Antibody mutations at the surface of a Methylobacterium carrier domain

The target is a carrier domain-containing protein from Methylobacterium.

Target sequence: MTDDSALAALAPLFEEVFGEPVPLTPALTAEDVEGWDSTRMIELIVAVEARFGIKLTTREVDGLSSVGDLAAIIARKAPR

Starting antibody Fv, numbered sequentially along each chain: VH: QVQLQESGPGLVKPSQTLSLTCSFSGFSSSSGIKIAGWIRQPSGKGLEWLAYITLNDNKRYNPSLKSRLTISKDTSKNQVSLKITSVTAADTAVYFCARIQEIGFDYWGQGTLVTVSS VL: DIQMTQSTSSLSASVGDRVTITCRASQRIDKQLAWYQQKPGKAVKLLIYYADLLQSGVPSRFSGSGSGTDYTLTISSLQQEDFATYFCQQGEELPLTFGQGTKLEIK

Modelled complex:
């Protein structure tokens, strides 16, 4: 799948984790979203892994700085 | 262009601490450094990953050397440093710093030779 | 730890040849594999990431393939500047580990 389609697929997961819609751009960071702490990051990663049937490596998690980084991992690793 | 340059002592005596510094330059605001790390290569041998450090100060070490390694960064100077304690001849190698992105080690320094000798 | 094995340490070839270099992981690494080129006196260069994705600025004669434990780097038509040592590296688990290298020499 493409980075853009991965970004679009992330929108419902962000809404699920944060309890409200979050407008996603590739440049969006945790500092841009109220309440995005380590607990919410863990919940988001778990939700992504469950939804897309993928496993993120320690290096991939350590390197996440933006939503665009997460979308690129999904686009590369997701089966469809 | 992103550029990395290693700085080190050249020669270190056994049992001393080896200190290395990596200086980063050529960044744009959109291409910043997420993870930086150290790799070494003994003469005529393969590459060995040593450690990396993230923007958020998360640190990961190769467990085979973990008790002897300390990685740190100085963001105001765009520098990442590595210390290796209690060195022996087995620590003689070319030391590289490199940037890690989710795609791998995409920019490397030229390397700096460190020789451990009495 | 995941061991990466490059069974061939040295390979001789001529300009224009098709060259294949292999790399085997001691356990499945799910395409978390990169290929690097090393020349004396030069910075190491990333060629291929995620097993088969070409790094920006790398010539299209380089390609990667593989899955699970078995991976290959192919140079479709060898050029003079391609004589170097090639390393694979797994990123599936820490510690990050490299193959021993394959030196590609002029025949």
């Amino acid at each position: 799948m493409t980075d853009d389609s991965a970004l679009a697929a992330l929108a419902p997961l962000f809404e699920e984790v944060f309890g409200e819609p979050v407008p996603l751009t590739p440049a969006l960071t945790a500092e841009d979203v109220e309440g995005w702490d380590s607990t919410r990051m863990i919940e988001l990663i778990v939700a992504v892994e469950a939804r897309f049937g993928i496993k993120l490596t320690t290096r991939e998690v350590d390197g996440l700085s933006s939503v665009g980084d997460l979308a690129a991992i999904i686009a590369r690793k997701a089966p469809r | 262009q992103v550029q990395l340059q290693e700085s080190g002592p050249g020669l270190v005596k056994p049992s001393q601490t080896l200190s290395l510094t990596c200086s980063f330059s050529g960044f744009s605001s959109s291409s910043g450094i997420k993870i930086a790390g150290w790799i070494r290569q003994p003469s005529g041998k393969g590459l060995e990953w040593l450690a990396y450090i993230t923007l958020n100060d998360n640190k990961r070490y190769n467990p085979s050397l973990k008790s002897r390694l300390t990685i740190s960064k100085d963001t105001s100077k765009n520098q990442v440093s590595l210390k290796i304690t209690s060195v022996t001849a087995a620590d003689t190698a070319v030391y590289f710093c490199a940037r890690i992105q989710e795609i791998g080690f995409d920019y490397w320094g030229q390397g700096t030779l460190v020789t451990v000798s009495s | 730890d995941i061991q990466m094995t490059q069974s061939t340490s040295s390979l001789s070839a001529s300009v224009g040849d098709r060259v294949t270099i292999t790399c085997r992981a001691s356990q499945r690494i799910d395409k978390q594999l990169a290929w690097y080129q090393q020349k004396p006196g030069k910075a190491v260069k990333l060629l291929i990431y995620y097993a088969d994705l070409l790094q920006s600025g790398v010539p299209s004669r380089f390609s990667g393939s593989g899955s699970g434990t078995d991976y290959t780097l192919t140079i479709s038509s060898l050029q003079q500047e391609d004589f170097a040592t090639y390393f694979c590296q797994q990123g599936e688990e820490l510690p990050l580990t490299f193959g021993q290298g394959t030196k590609l020499e002029i025949k």

Every structure and every effect on binding described here comes from computation, with no experimental measurement behind it.

The first design combines heavy-chain Y52N with light-chain Y50W and G91V, and it scores far below the starting antibody, its parent. In the parent, heavy-chain Y52 hydrogen-bonds to target D62, light-chain Y50 rests against target R76 and K77, and light-chain G91 grazes target T57 and R59. The model cannot place the mutant reliably, so there are no new contacts to show which mutation does the damage.

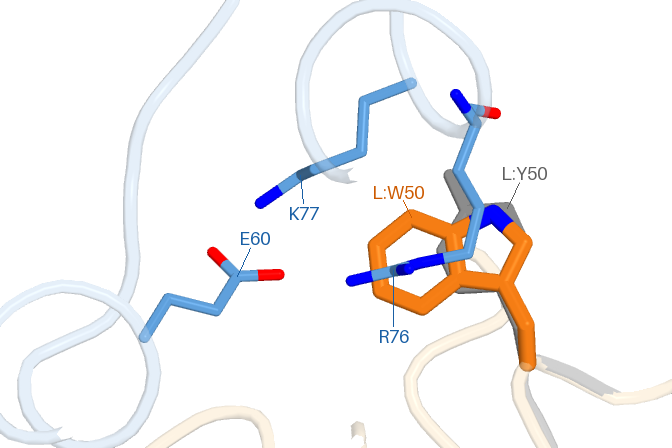
Light-chain Y50W is laid onto the parent's pose near target E60, R76 and K77, with the old side chain gray, the new one orange and target residues blue. Each close-up shows one of several predicted models, with close polar atoms joined by dashes; the description keeps to bonds found in a majority of the models.

With heavy-chain T54R and G104E and light-chain E92S, the modelled interaction gets much weaker. Originally, heavy-chain T54 sits against target D62, while heavy-chain G104 and light-chain E92 just reach target R59 and T57, respectively. Long side chains in place of threonine and glycine could crowd the interface, but the new pose is too uncertain to confirm this.

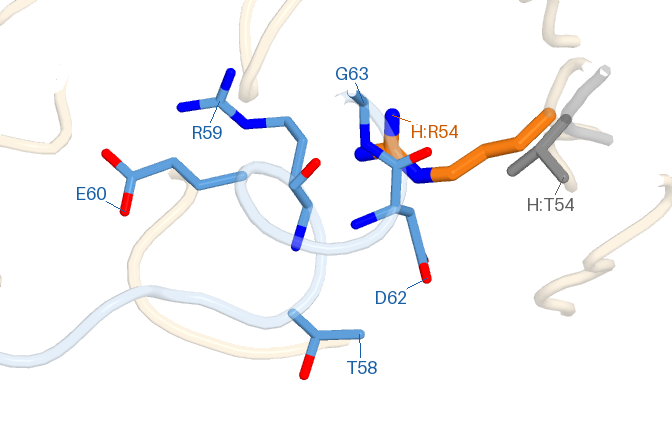
Heavy-chain T54R is overlaid on the parent's pose beside target R59, D62 and G63.

Heavy-chain I100E, in CDR-H3, has a positive predicted effect. Isoleucine simply lies against target R59, whereas glutamate keeps that contact and adds a salt bridge. The surroundings adjust too: heavy-chain N56 and N58 gain hydrogen bonds to the target backbone, while the backbone of heavy-chain Q101 and E102 lets go of target R59. The gain may come from the charge pair, the adjustment or both. This design becomes the parent.

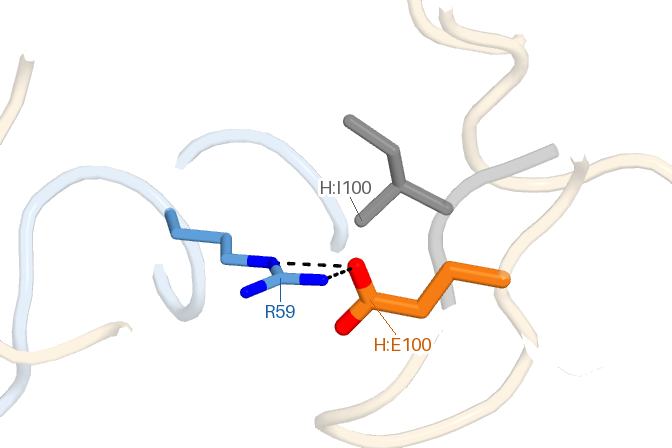
Heavy-chain I100E is shown with target R59.

Pairing heavy-chain R60T with light-chain Q89R makes the antibody less likely to bind, by the model. Heavy-chain R60, in CDR-H2, forms a salt bridge with target D62, which threonine hardly reaches. The new light-chain arginine also brings a positive charge close to target R59. Lost attraction and added repulsion are both plausible causes.

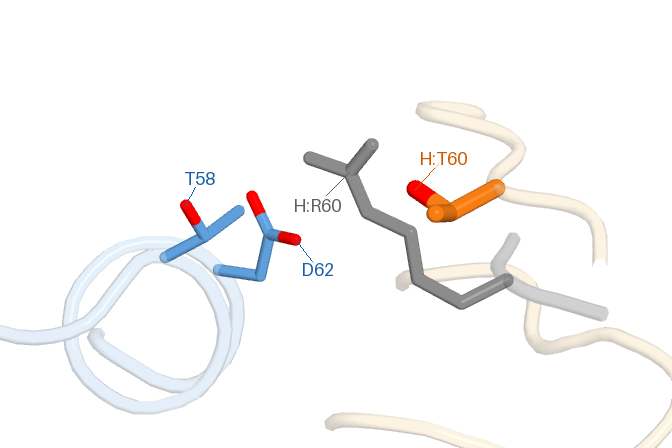
Heavy-chain R60T is shown with target T58 and D62.

A design carrying heavy-chain K34N and light-chain Q32R and Y50W scores far below the parent. The mutations replace a lysine that pairs with target D69, a glutamine that hydrogen-bonds to target E60, and the tyrosine beside target R76 and K77. No dependable pose emerges, so the cause stays open. Light-chain Y50W is shared with the first design, but neither isolates it.

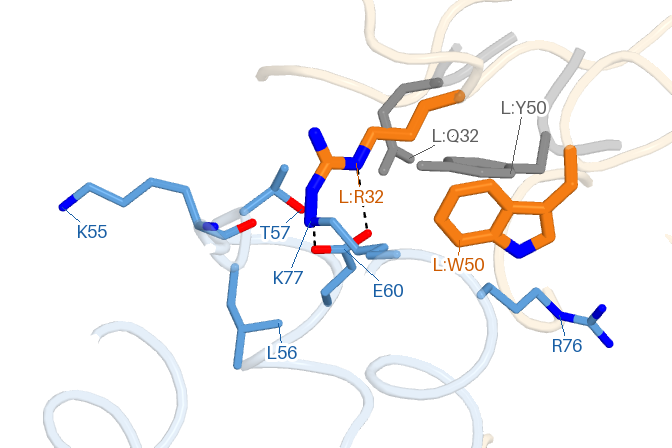
Light-chain Q32R and Y50W appear with target T57, E60, R76 and K77.

Heavy-chain T54N with light-chain Y50D leaves the modelled interaction about the same, and the parent is kept. The asparagine stays against target D62 and adds a hydrogen bond to its backbone. The aspartate, in CDR-L2, trades aromatic packing for a salt bridge with target R76. Meanwhile, heavy-chain N56 and N58 lose their bonds to the target backbone, so gains and losses may cancel.

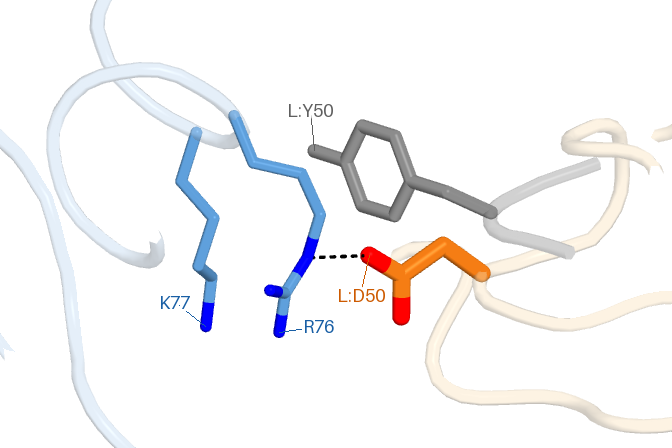
Light-chain Y50D is shown with target R76 and K77.

For light-chain L96Y, in CDR-L3, the predicted effect is neutral. Tyrosine lies against target R59 just as leucine does, suggesting that the site has room for a ring but little use for one. Elsewhere, heavy-chain E102 gains a salt bridge with target R76, and light-chain Y50 loses touch with target K77. The mutation is not carried forward.

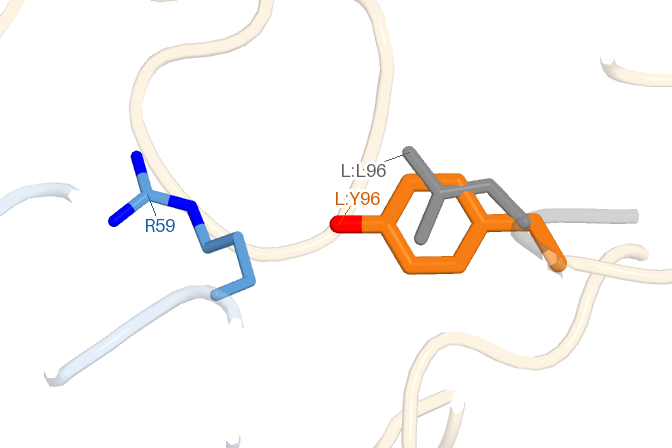
Light-chain L96Y is shown beside target R59.

Heavy-chain R60D alone makes the modelled interaction much weaker. The salt bridge with target D62 disappears, and the aspartate finds no lasting partner. The pose shifts, and heavy-chain Y52 and T54 also lose their hold on target D62. Together with the threonine variant, this suggests that the arginine's positive charge anchors CDR-H2 on that acidic residue.

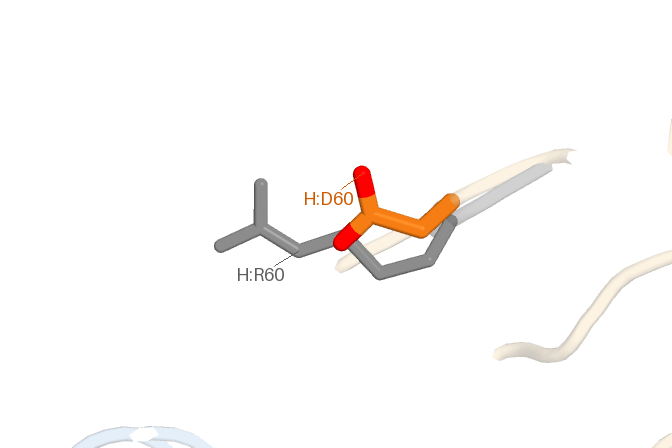
Heavy-chain R60D is shown with the parent laid onto the new pose and no target residue near enough to draw.

The design with heavy-chain K34N and light-chain Q89Y scores about level with the parent, which stays. In CDR-H1, the lysine's salt bridge with target D69 gives way to hydrogen bonds from asparagine to target S65, D69 and the backbone of G63. Neutral polar contacts can apparently stand in for the charge pair here. Light-chain position 89 only brushes target R59 with either side chain.

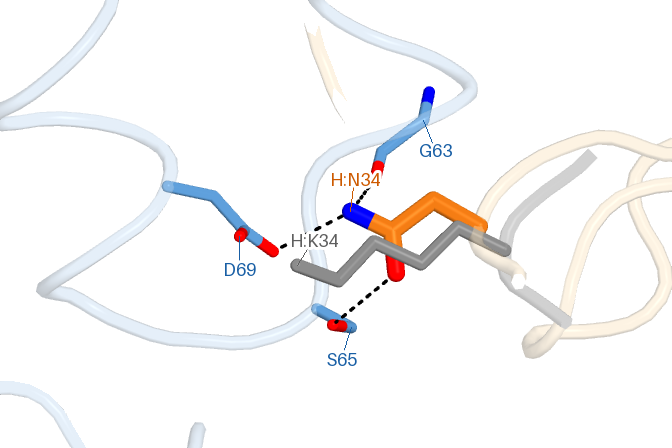
Heavy-chain K34N appears with target G63, S65 and D69.

Heavy-chain T54S and L55H, neighbours in CDR-H2, make the antibody more likely to bind, by the model. Serine keeps threonine's contact with target D62. Where leucine scarcely reaches target S65, histidine settles against target L64 and S65 and hydrogen-bonds to the L64 backbone. A ring that offers both a flat surface and polar nitrogens seems suited to this target loop, though its share cannot be separated from the serine's. Both mutations pass into the new parent.

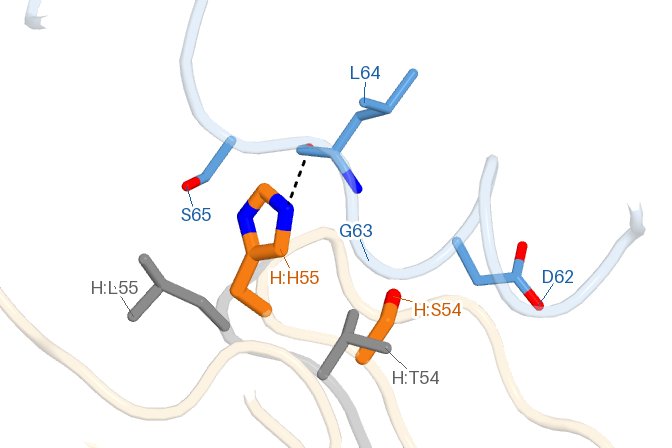
Heavy-chain L55H and T54S are shown along target D62, G63, L64 and S65.

Adding heavy-chain N56S and Q101S and light-chain Q32E makes the modelled interaction stronger. Neither serine has much contact with the target. In CDR-L1, glutamate stays against target T57 and exchanges glutamine's hydrogen bond to target E60 for a salt bridge with target K77. That attraction may outweigh repulsion from the nearby target E60, although the serines could contribute indirectly. This design is now the parent.

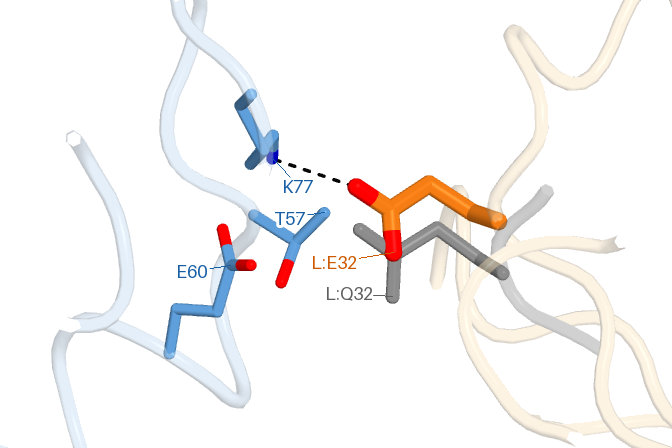
Light-chain Q32E appears with target T57, E60 and K77.

The predicted effect of heavy-chain S54R, H55W and N58R is strongly negative. The new contacts look attractive: heavy-chain R54 hydrogen-bonds to the backbone of target D62 and L64, and heavy-chain R58 turns a hydrogen bond with target D62 into a salt bridge. However, tryptophan keeps none of histidine's contacts, and heavy-chain K34 and I35 lose some packing. The bulkier side chains probably disturb the fit by more than their new bonds repay.

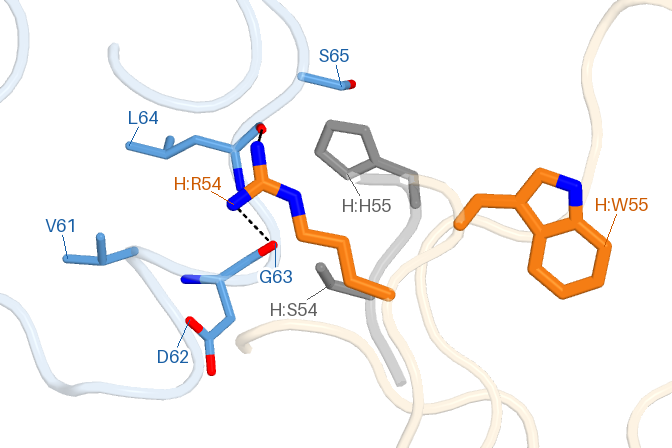
Heavy-chain S54R and H55W are shown beside target residues V61 to S65.

Heavy-chain E100I restores the starting residue and scores about the same as the parent. Packing replaces the salt bridge with target R59, and the backbone of heavy-chain S101 and E102 takes up hydrogen bonds to that arginine, which may compensate. The earlier advantage of glutamate therefore seems to depend on the surrounding sequence. The parent keeps heavy-chain E100.

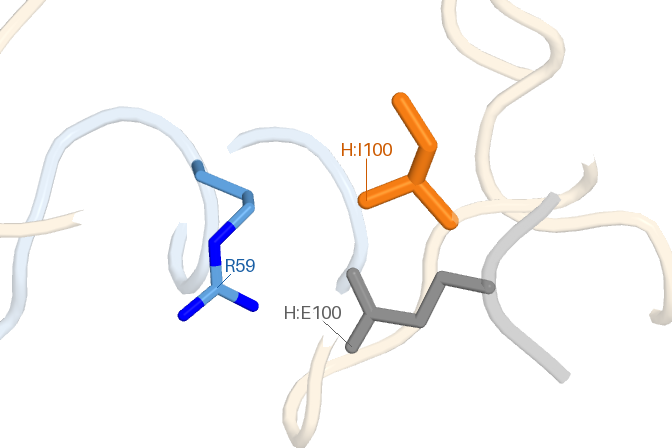
Heavy-chain E100I is shown with target R59.

With heavy-chain S54R and H55L, the antibody is far less likely to bind, by the model. Arginine still touches target D62, but leucine loses histidine's hold on target G63, L64 and S65, and heavy-chain K34 and I35 again give up packing. Because earlier parents accommodate this leucine, suspicion falls on the arginine, although it is never tested alone.

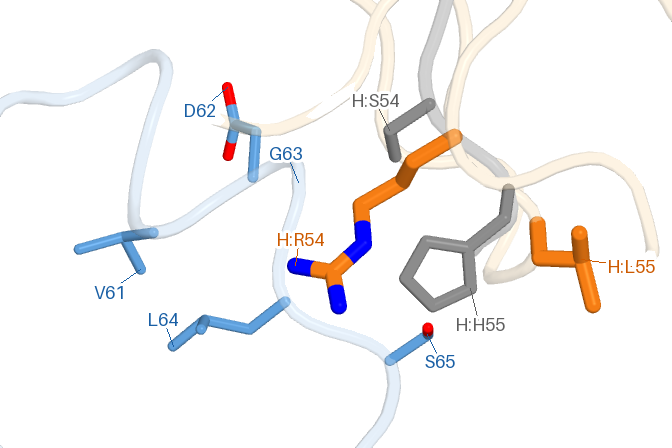
Heavy-chain H55L and S54R are shown beside target residues V61 to S65.

Heavy-chain K34E with light-chain Y50R and L96I scores far below the parent. The glutamate forfeits lysine's salt bridge with target D69. The arginine still lies against target R76 and K77, as tyrosine does, but adds a positive charge to an already positive patch. Isoleucine preserves the contact with target R59, so the two charge changes are the likelier causes.

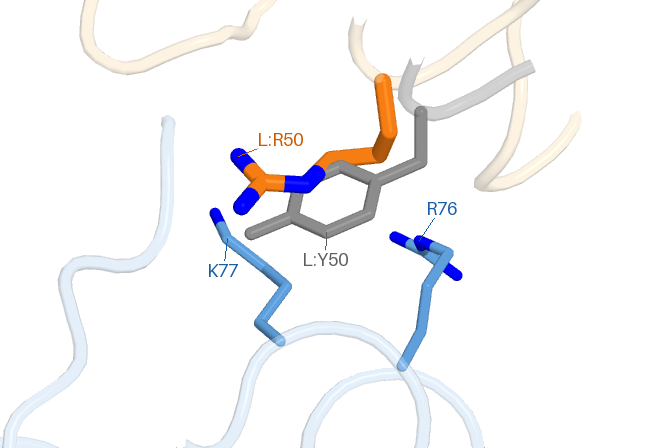
Light-chain Y50R is shown with target R76 and K77.

The best design overall carries heavy-chain T54S, L55H, N56S, I100E and Q101S with light-chain Q32E. It scores far above the starting antibody, and its interface is predicted with confidence.

Final sequence: VH: QVQLQESGPGLVKPSQTLSLTCSFSGFSSSSGIKIAGWIRQPSGKGLEWLAYISHSDNKRYNPSLKSRLTISKDTSKNQVSLKITSVTAADTAVYFCARESEIGFDYWGQGTLVTVSS VL: DIQMTQSTSSLSASVGDRVTITCRASQRIDKELAWYQQKPGKAVKLLIYYADLLQSGVPSRFSGSGSGTDYTLTISSLQQEDFATYFCQQGEELPLTFGQGTKLEIK

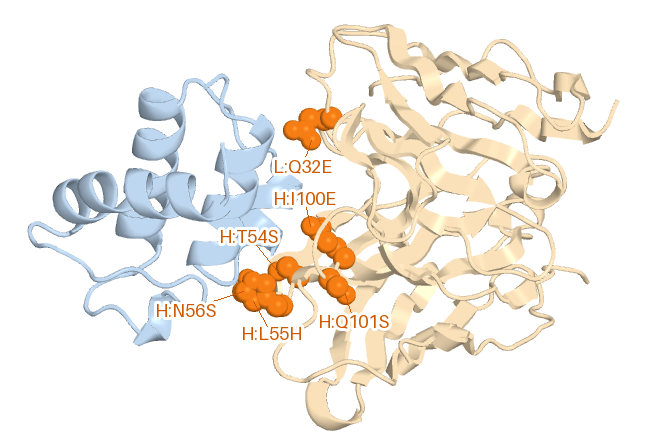
The whole final complex is shown with the target pale blue, the antibody pale orange and the side chains that differ from the start as orange spheres.

The predictions favor a binder that surrounds target R59 and D62. Target D62 calls for a positive charge at heavy-chain position 60, supported by hydrogen bonds from heavy-chain Y52 and N58. Target R59 is enclosed by heavy-chain I35, Y52 and F105 and light-chain L96, where tyrosine also serves. Glutamate at heavy-chain position 100 complements its charge, though isoleucine does about as well in the final sequence.

Along the target surface from D62 to D69, the model prefers a small polar residue at heavy-chain position 54 together with histidine at 55, and accepts lysine or asparagine at 34. Facing target R76 and K77, the best design has light-chain E32 and Y50, and aspartate appears tolerable at the latter position.

The clearest thing to avoid is a negative charge at heavy-chain position 60. On evidence from combined mutations only, the predictions also disfavor arginine at heavy-chain position 54, glutamate at heavy-chain position 34, tryptophan at light-chain position 50, and new positive charges beside target R59, R76 or K77.